# Shaping a minibinder against a TIGR02301 family protein

The starting design is a 65-residue minibinder that rests its second and third helices, and the loop between them, against a TIGR02301 family protein from Lichenibacterium. All structures and outcomes here are computed rather than measured, so every effect on binding is a prediction.

Target sequence: MPATLNRFGLAVSALTAAGAVALWQPSASAGQPRPVAEADDPLQVLADVVLIESDCRQFNVDYGRLFAYAERNGIRPVDIMPFGERRAAFDADYRRRARDTQGSRLCGALAQDRDALIPGVFTAR

Starting design: MNLTKEELKKVLEMMNPEGKTLAKFVEFMPPSEITEEHQREALEYILKRAKNPKDKEILKKLLKQ

Co-folded model of the target and the binder:
């Protein structure tokens, strides 16, 4: 058995990879279904995941997966330390999300969106 | 003051939730990025946000080294 049986990652990954969603374009294919600008900034994603760990009792964060995502997007852990070049922006993103999204919108809907983006980033606490 | 990576992690883990988060970041940093100046800046950041008087006293003592 692999050493990492992440209960959350194993089950959720299979569901989020449903190709039917990618083919769920209406027959009106005159335009693209979504603008590119609706993708969240990677720094905001990192802030959201850390906020969810802080505020949502049901989750732990797999920081290995989080920082693998960060590295793919050009962000190293040092960049968001208090002395890091992106810390001020990270803090602003964190505070803005904390003000705008709470309760079930944070720990449910947003957490689900972030898990879909970084499969297995949340584990049961 | 010049802590090893593991010592810095332990100090941060003792602090409020913000310190525990920083300890996780430190875990994924190579030791070469954990300079004495970086250690001071991380602990000063936590000190400014610390609410527990015991944590403040520990941090102040460390920062005086």
């Amino acid at each position: 058995m692999p050493a990492t049986l992440n209960r959350f990652g194993l089950a959720v990954s299979a569901l989020t990879a449903a190709g039917a969603v990618a083919l769920w374009q209406p027959s009106a294919s005159a335009g693209q279904p979504r603008p590119v600008a609706e993708a969240d900034d990677p720094l905001q994603v990192l802030a959201d995941v850390v906020l969810i760990e802080s505020d949502c009792r049901q989750f732990n964060v797999d920081y290995g997966r989080l920082f693998a995502y960060a590295e793919r997007n050009g962000i190293r852990p040092v960049d968001i330390m208090p002395f890091g070049e992106r810390r001020a922006a990270f803090d602003a993103d964190y505070r803005r999300r904390a003000r705008d999204t709470q309760g079930s919108r944070l720990c449910g809907a947003l957490a689900q969106d972030r898990d879909a983006l970084i499969p297995g980033v949340f584990t049961a606490r | 003051m010049n802590l090893t990576k593991e010592e810095l992690k332990k100090v941060l883990e003792m602090m409020n939730p913000e310190g525990k988060t920083l300890a996780k970041f430190v875990e994924f940093m190579p030791p070469s990025e954990i300079t004495e100046e970086h250690q001071r800046e991380a602990l000063e950041y936590i000190l400014k946000r610390a609410k527990n008087p015991k944590d403040k006293e520990i941090l102040k003592k460390l920062l005086k080294q």

On binder helix 2, Phe25 nestles among target Val50, Tyr63, Phe67, Ile80 and Met81, with binder Leu22, Lys24, Val26 and Phe28 covering the surface around it. The binder's loop places Met29 and Glu33 against target Val78. On binder helix 3, His38 and Glu41 meet target Phe83, while Tyr45 reaches target Pro82 and Arg87.

Each step modifies the template, meaning the best design so far. Changes carry forward only when the variant ranks better.

## Helix 2, the loop and their helix 3 neighbours

What happens when Phe25Leu in helix 2 is paired with Ala42Asn in helix 3?

Predicted binding is greatly reduced. Binder Phe25 sat in a hydrophobic, partly aromatic hollow, whereas Ala42 only grazed target Met81 and Phe83. The variant cannot be placed reliably on the target. Leucine may fill the hollow less well, and polar asparagine may suit its surroundings poorly, but the two effects cannot be separated.

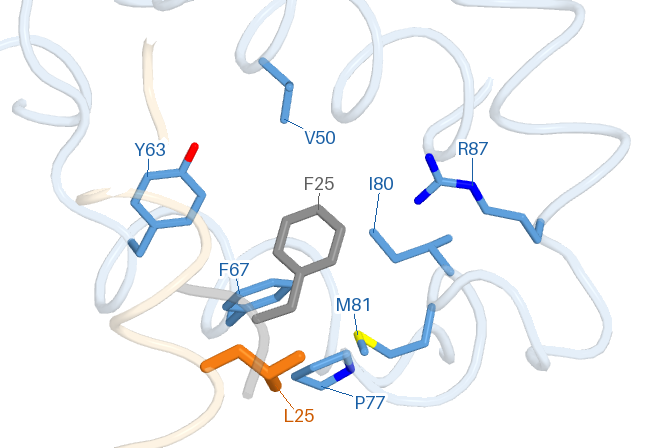
Phe25Leu, overlaid on the earlier pose, with the old side chain gray, the new one orange and target residues including Tyr63, Phe67 and Met81 blue. In every panel, a dashed line is a polar contact in that particular model; the text goes by what most predictions agree on, which may be fewer bonds.

How does Phe28His, one turn along helix 2, fare?

It ranks far worse than the template. The phenylalanine lay against target Tyr63, Gly64 and Phe67, and with histidine no dependable binding arrangement emerges. Glycine leaves room on a helix surface for a flat hydrophobic ring, and the smaller, more polar imidazole probably covers that spot poorly.

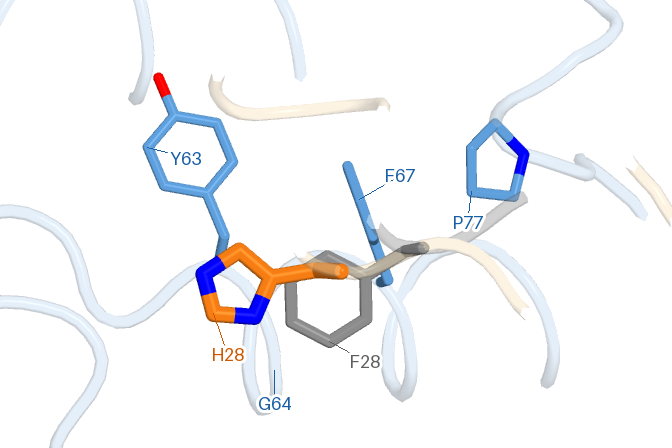
Phe28His beside target Tyr63, Gly64, Phe67 and Pro77.

What does Met29Ser do in the binder's loop?

This change is predicted to be strongly deleterious. Methionine reached target Val78 and Met81, while the serine variant's position on the target is uncertain. A short hydroxyl-bearing side chain is likely unable to span the distance to this nonpolar patch.

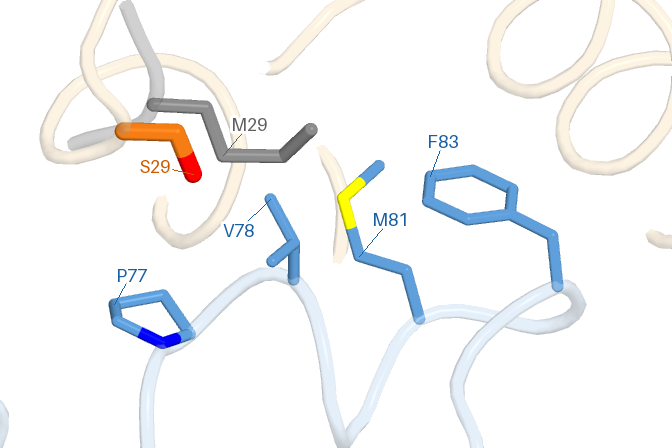
Met29Ser with target Pro77, Val78, Met81 and Phe83.

What follows from combining Glu33Ala in the loop with Tyr45Phe in helix 3?

The pair scores far below the template. Binder residue 33 loses its salt bridge to target Arg76 and its contact with Val78. The ring at binder position 45 still lies against target Pro82 but, lacking a hydroxyl, no longer hydrogen-bonds to Arg87. A new contact between binder Leu22 and target Met81 evidently does not compensate. The polar links seem valuable, though either change could account for the drop.

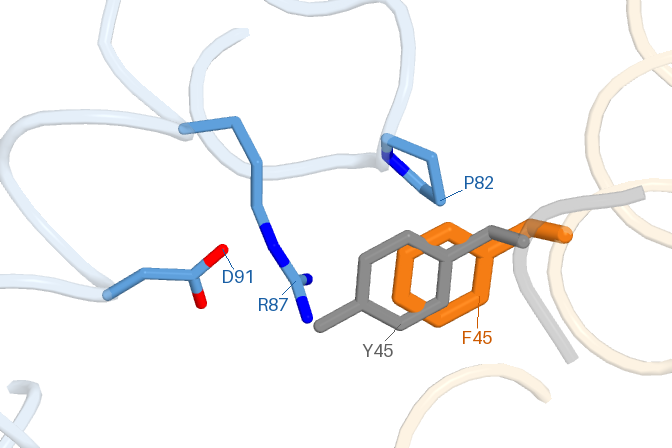
Tyr45Phe near target Pro82, Arg87 and Asp91.

How does the design respond to Phe25Tyr alone?

It ranks far worse. Tyrosine adds only a hydroxyl to the ring that sat among target Val50, Tyr63, Phe67, Ile80 and Met81, yet the binder no longer docks convincingly. The hollow probably offers that group too little room or no hydrogen-bond partner.

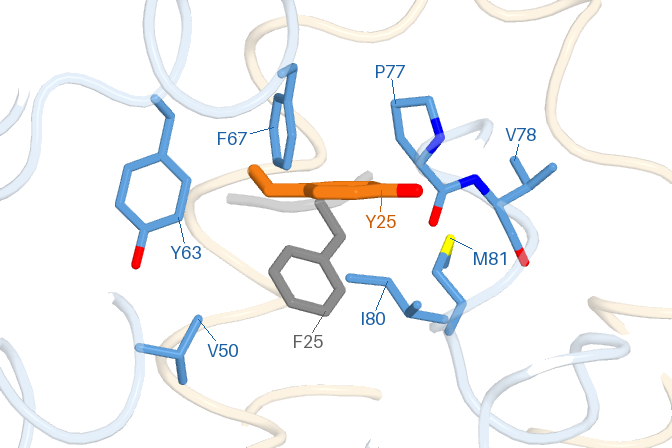
Phe25Tyr among target Val50, Tyr63, Phe67, Ile80 and Met81.

## The Phe83 patch and the outskirts of the interface

What is the effect of His38Arg in helix 3?

Predicted binding is improved, and this variant becomes the template. Both side chains contact target Phe83, so the gain involves no new partner. Arginine's long chain and flat, positively charged tip may lie more favorably against an aromatic ring.

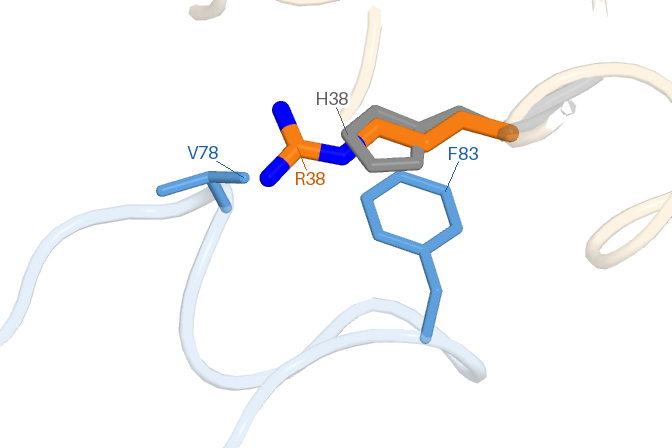
His38Arg next to target Val78 and Phe83.

Where does Thr21Ile in helix 2 leave the design?

It scores below the template. Threonine only brushed target Val50 and Tyr63. Isoleucine settles against Val50, but binder Phe25 loses its own contact with that residue. The added bulk may therefore compete with a neighbour that was already well placed.

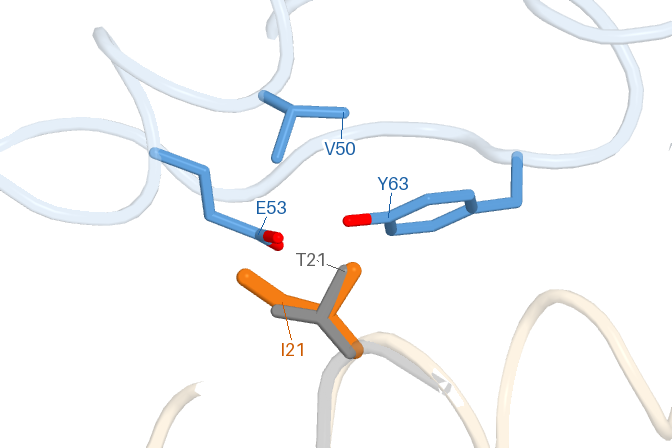
Thr21Ile with target Val50, Glu53 and Tyr63.

What about Pro17Lys, early in helix 2?

Predicted binding is sharply reduced. The proline had no lasting contact with the target, and the lysine variant has no trustworthy placement, so contacts do not explain the result. Proline often favors the start of a helix, and here it may help position helix 2.

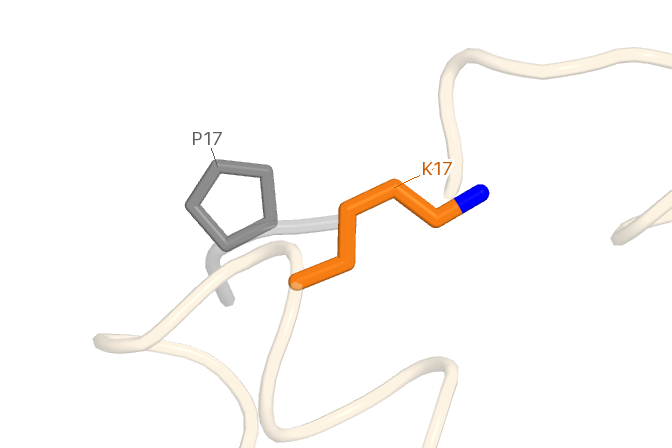
Pro17Lys overlaid on the earlier pose, with no target residue close enough to draw.

How does Lys51Tyr, in the loop after helix 3, compare with the template?

It is predicted to be roughly neutral and is not carried forward. Neither lysine nor tyrosine keeps a consistent contact with the target, so the new ring probably has nothing to engage.

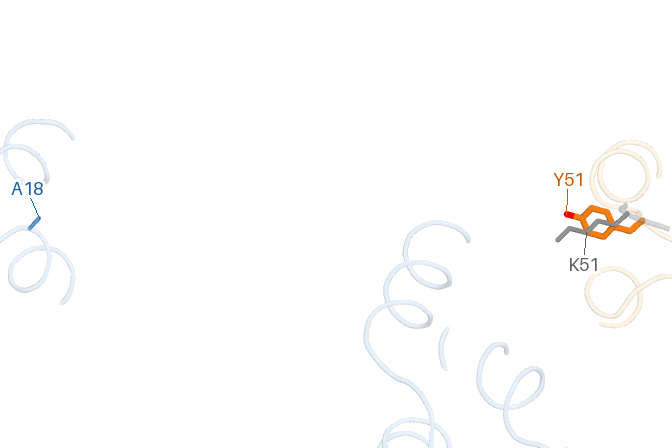
Lys51Tyr with target Ala18.

What does Arg38Asp do in helix 3?

It ranks far worse than the template. Arginine lay against target Phe83, whereas the aspartate variant finds no reliable way to sit on the target. With arginine ahead of histidine and aspartate far behind arginine, this position appears to favor reach, positive charge or both.

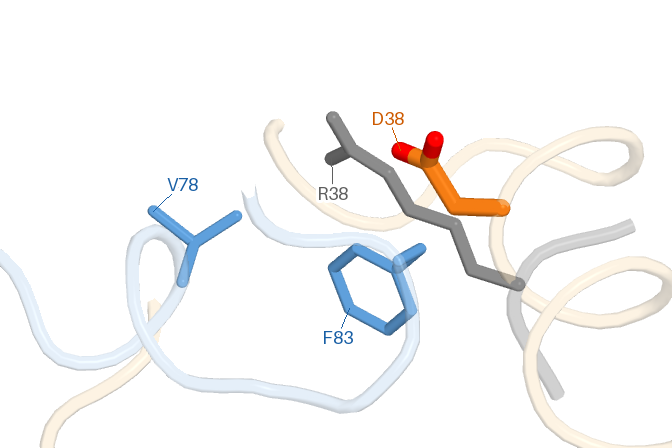
Arg38Asp next to target Val78 and Phe83.

And what of Arg38Glu together with Lys24His in helix 2?

The combination is predicted to be strongly deleterious. Binder Lys24 leaned on target Tyr63 and binder Arg38 on target Phe83, but the variant's docking is too uncertain to assign contacts. This fits the idea that an acid is unsuitable at position 38, although the histidine may contribute.

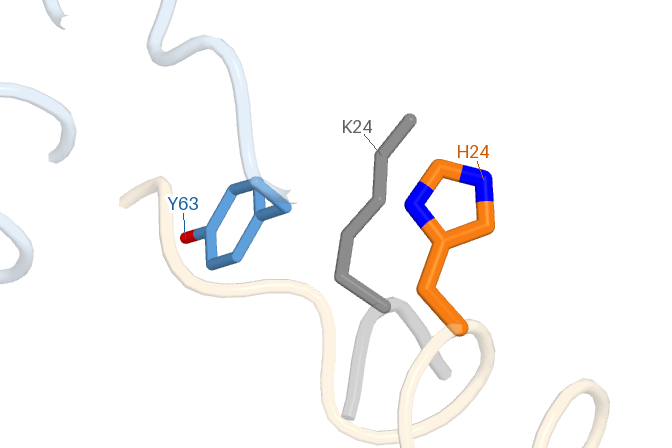
Lys24His overlaid on the earlier pose, beside target Tyr63.

What happens with Glu41Lys in helix 3 and Asp55His in helix 4?

The pair scores above the template, and both changes are carried forward. Binder residue 41 touches target Phe83 before and after, while residue 55 makes no persistent target contact in either form. Lysine may suit the aromatic ring better than glutamate, echoing position 38. Both changes remove a negative charge, however, and neither is tested alone, so neither can take the credit.

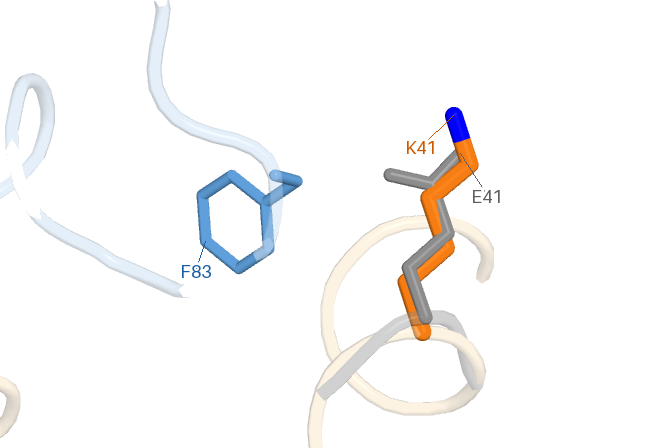
Glu41Lys beside target Phe83.

## Around target Met81, Pro82 and Tyr63

How do Glu33Gly in the loop and Tyr45Gly in helix 3 fare together?

They rank far worse than the template. Glycine removes the side chains that linked the binder to target Arg76 and Arg87 and covered Val78 and Pro82, and the modelled complex becomes unreliable. It may also loosen the backbone, especially within a helix. As in the earlier step at these positions, their separate roles remain unresolved.

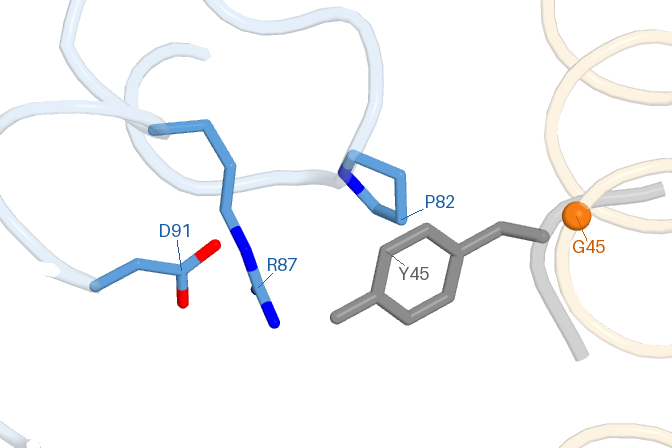
Tyr45Gly overlaid on the earlier pose, near target Pro82, Arg87 and Asp91.

What is the result of Ala42Leu in helix 3?

Predicted binding is reduced. Alanine only skimmed target Met81 and Phe83. Leucine presses against target Met81 and Pro82, but binder Val26 loses its contact with Met81. As at position 21, a larger side chain seems to gain its contacts at a neighbour's expense.

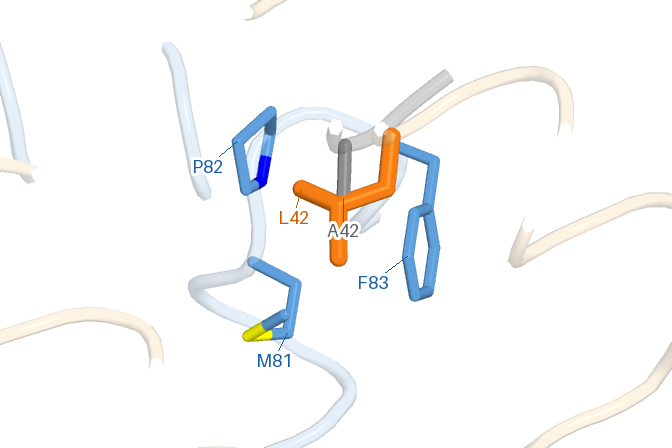
Ala42Leu with target Met81, Pro82 and Phe83.

What comes of making Leu22Met and Lys24Glu together in helix 2?

The variant scores far below the template. Binder residue 22 still meets target Pro82 and residue 24 still meets target Tyr63, but binder Val26 parts from target Met81. Methionine might shift the local packing, or glutamate might suit the tyrosine ring less well than lysine. This step cannot distinguish the two.

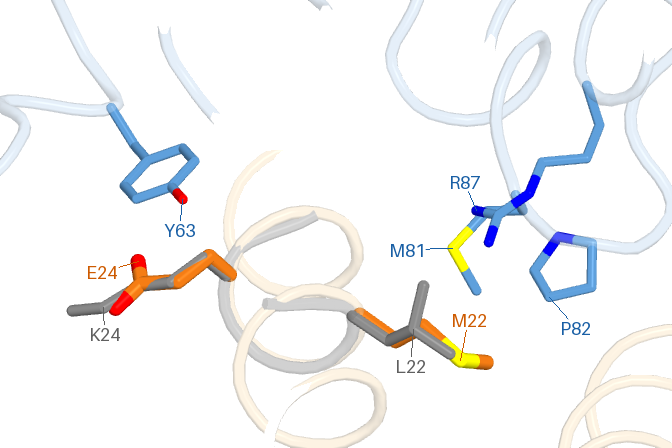
Leu22Met and Lys24Glu with target Tyr63, Met81, Pro82 and Arg87.

How does Phe28Gly in helix 2 affect the design?

It is predicted to be strongly deleterious. Where the ring covered target Tyr63, Gly64 and Phe67, glycine makes only glancing contact with Phe67 and Pro77. The template's salt bridge between binder Glu18 and target Arg87 also disappears. Together with the histidine result, this suggests that position 28 needs a large hydrophobic side chain.

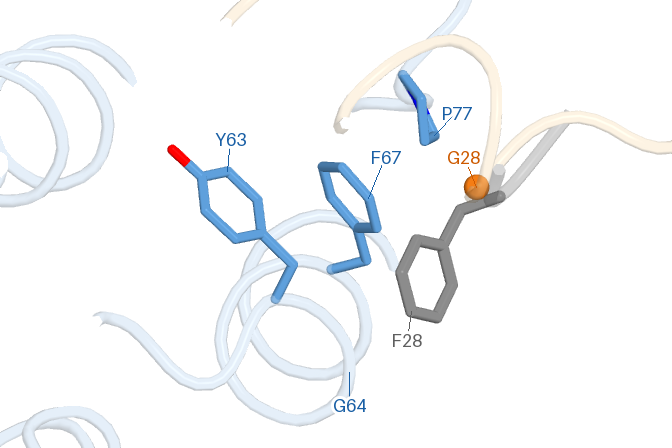
Phe28Gly beside target Tyr63, Gly64, Phe67 and Pro77.

## The whole interface

The best design carries His38Arg, Glu41Lys and Asp55His. It ranks better than the start, and its interface is predicted with confidence.

Final design: MNLTKEELKKVLEMMNPEGKTLAKFVEFMPPSEITEERQRKALEYILKRAKNPKHKEILKKLLKQ

The starting contacts are preserved. In addition, binder Glu18 forms a salt bridge with target Arg87, and binder Met29 extends to target Phe83.

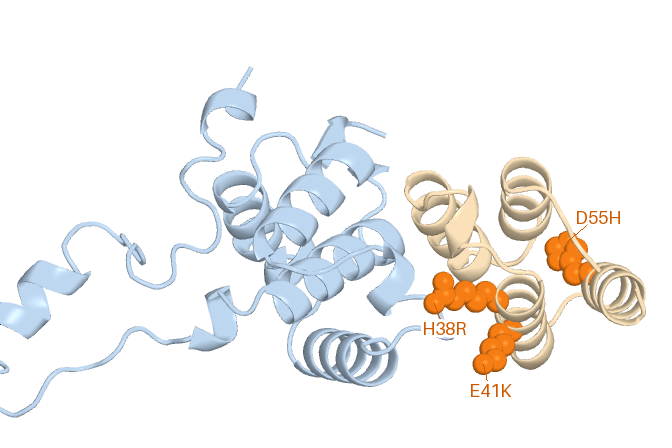
The final complex, with the target pale blue, the binder pale orange and side chains that differ from the start as orange spheres.

The predictions favor a hydrophobic centre built on binder Phe25, Phe28 and Met29. The rings suit the surface around target Tyr63 and Phe67, and the methionine reaches target Val78, Met81 and Phe83. Every smaller or more polar replacement tried at these positions ranks far worse.

Beside target Phe83, the predictions favor a long, positively charged side chain: arginine at binder position 38 and possibly lysine at 41. They also support keeping binder Glu33 and Tyr45 as polar partners for target Arg76 and Arg87, and binder Leu22 and Lys24 against target Pro82 and Tyr63, although that evidence comes only from paired changes.

For better predicted binding, avoid an acid at binder position 38, avoid added bulk at 21 or 42 that may displace existing contacts, and keep binder Pro17, which seems to matter without engaging the target.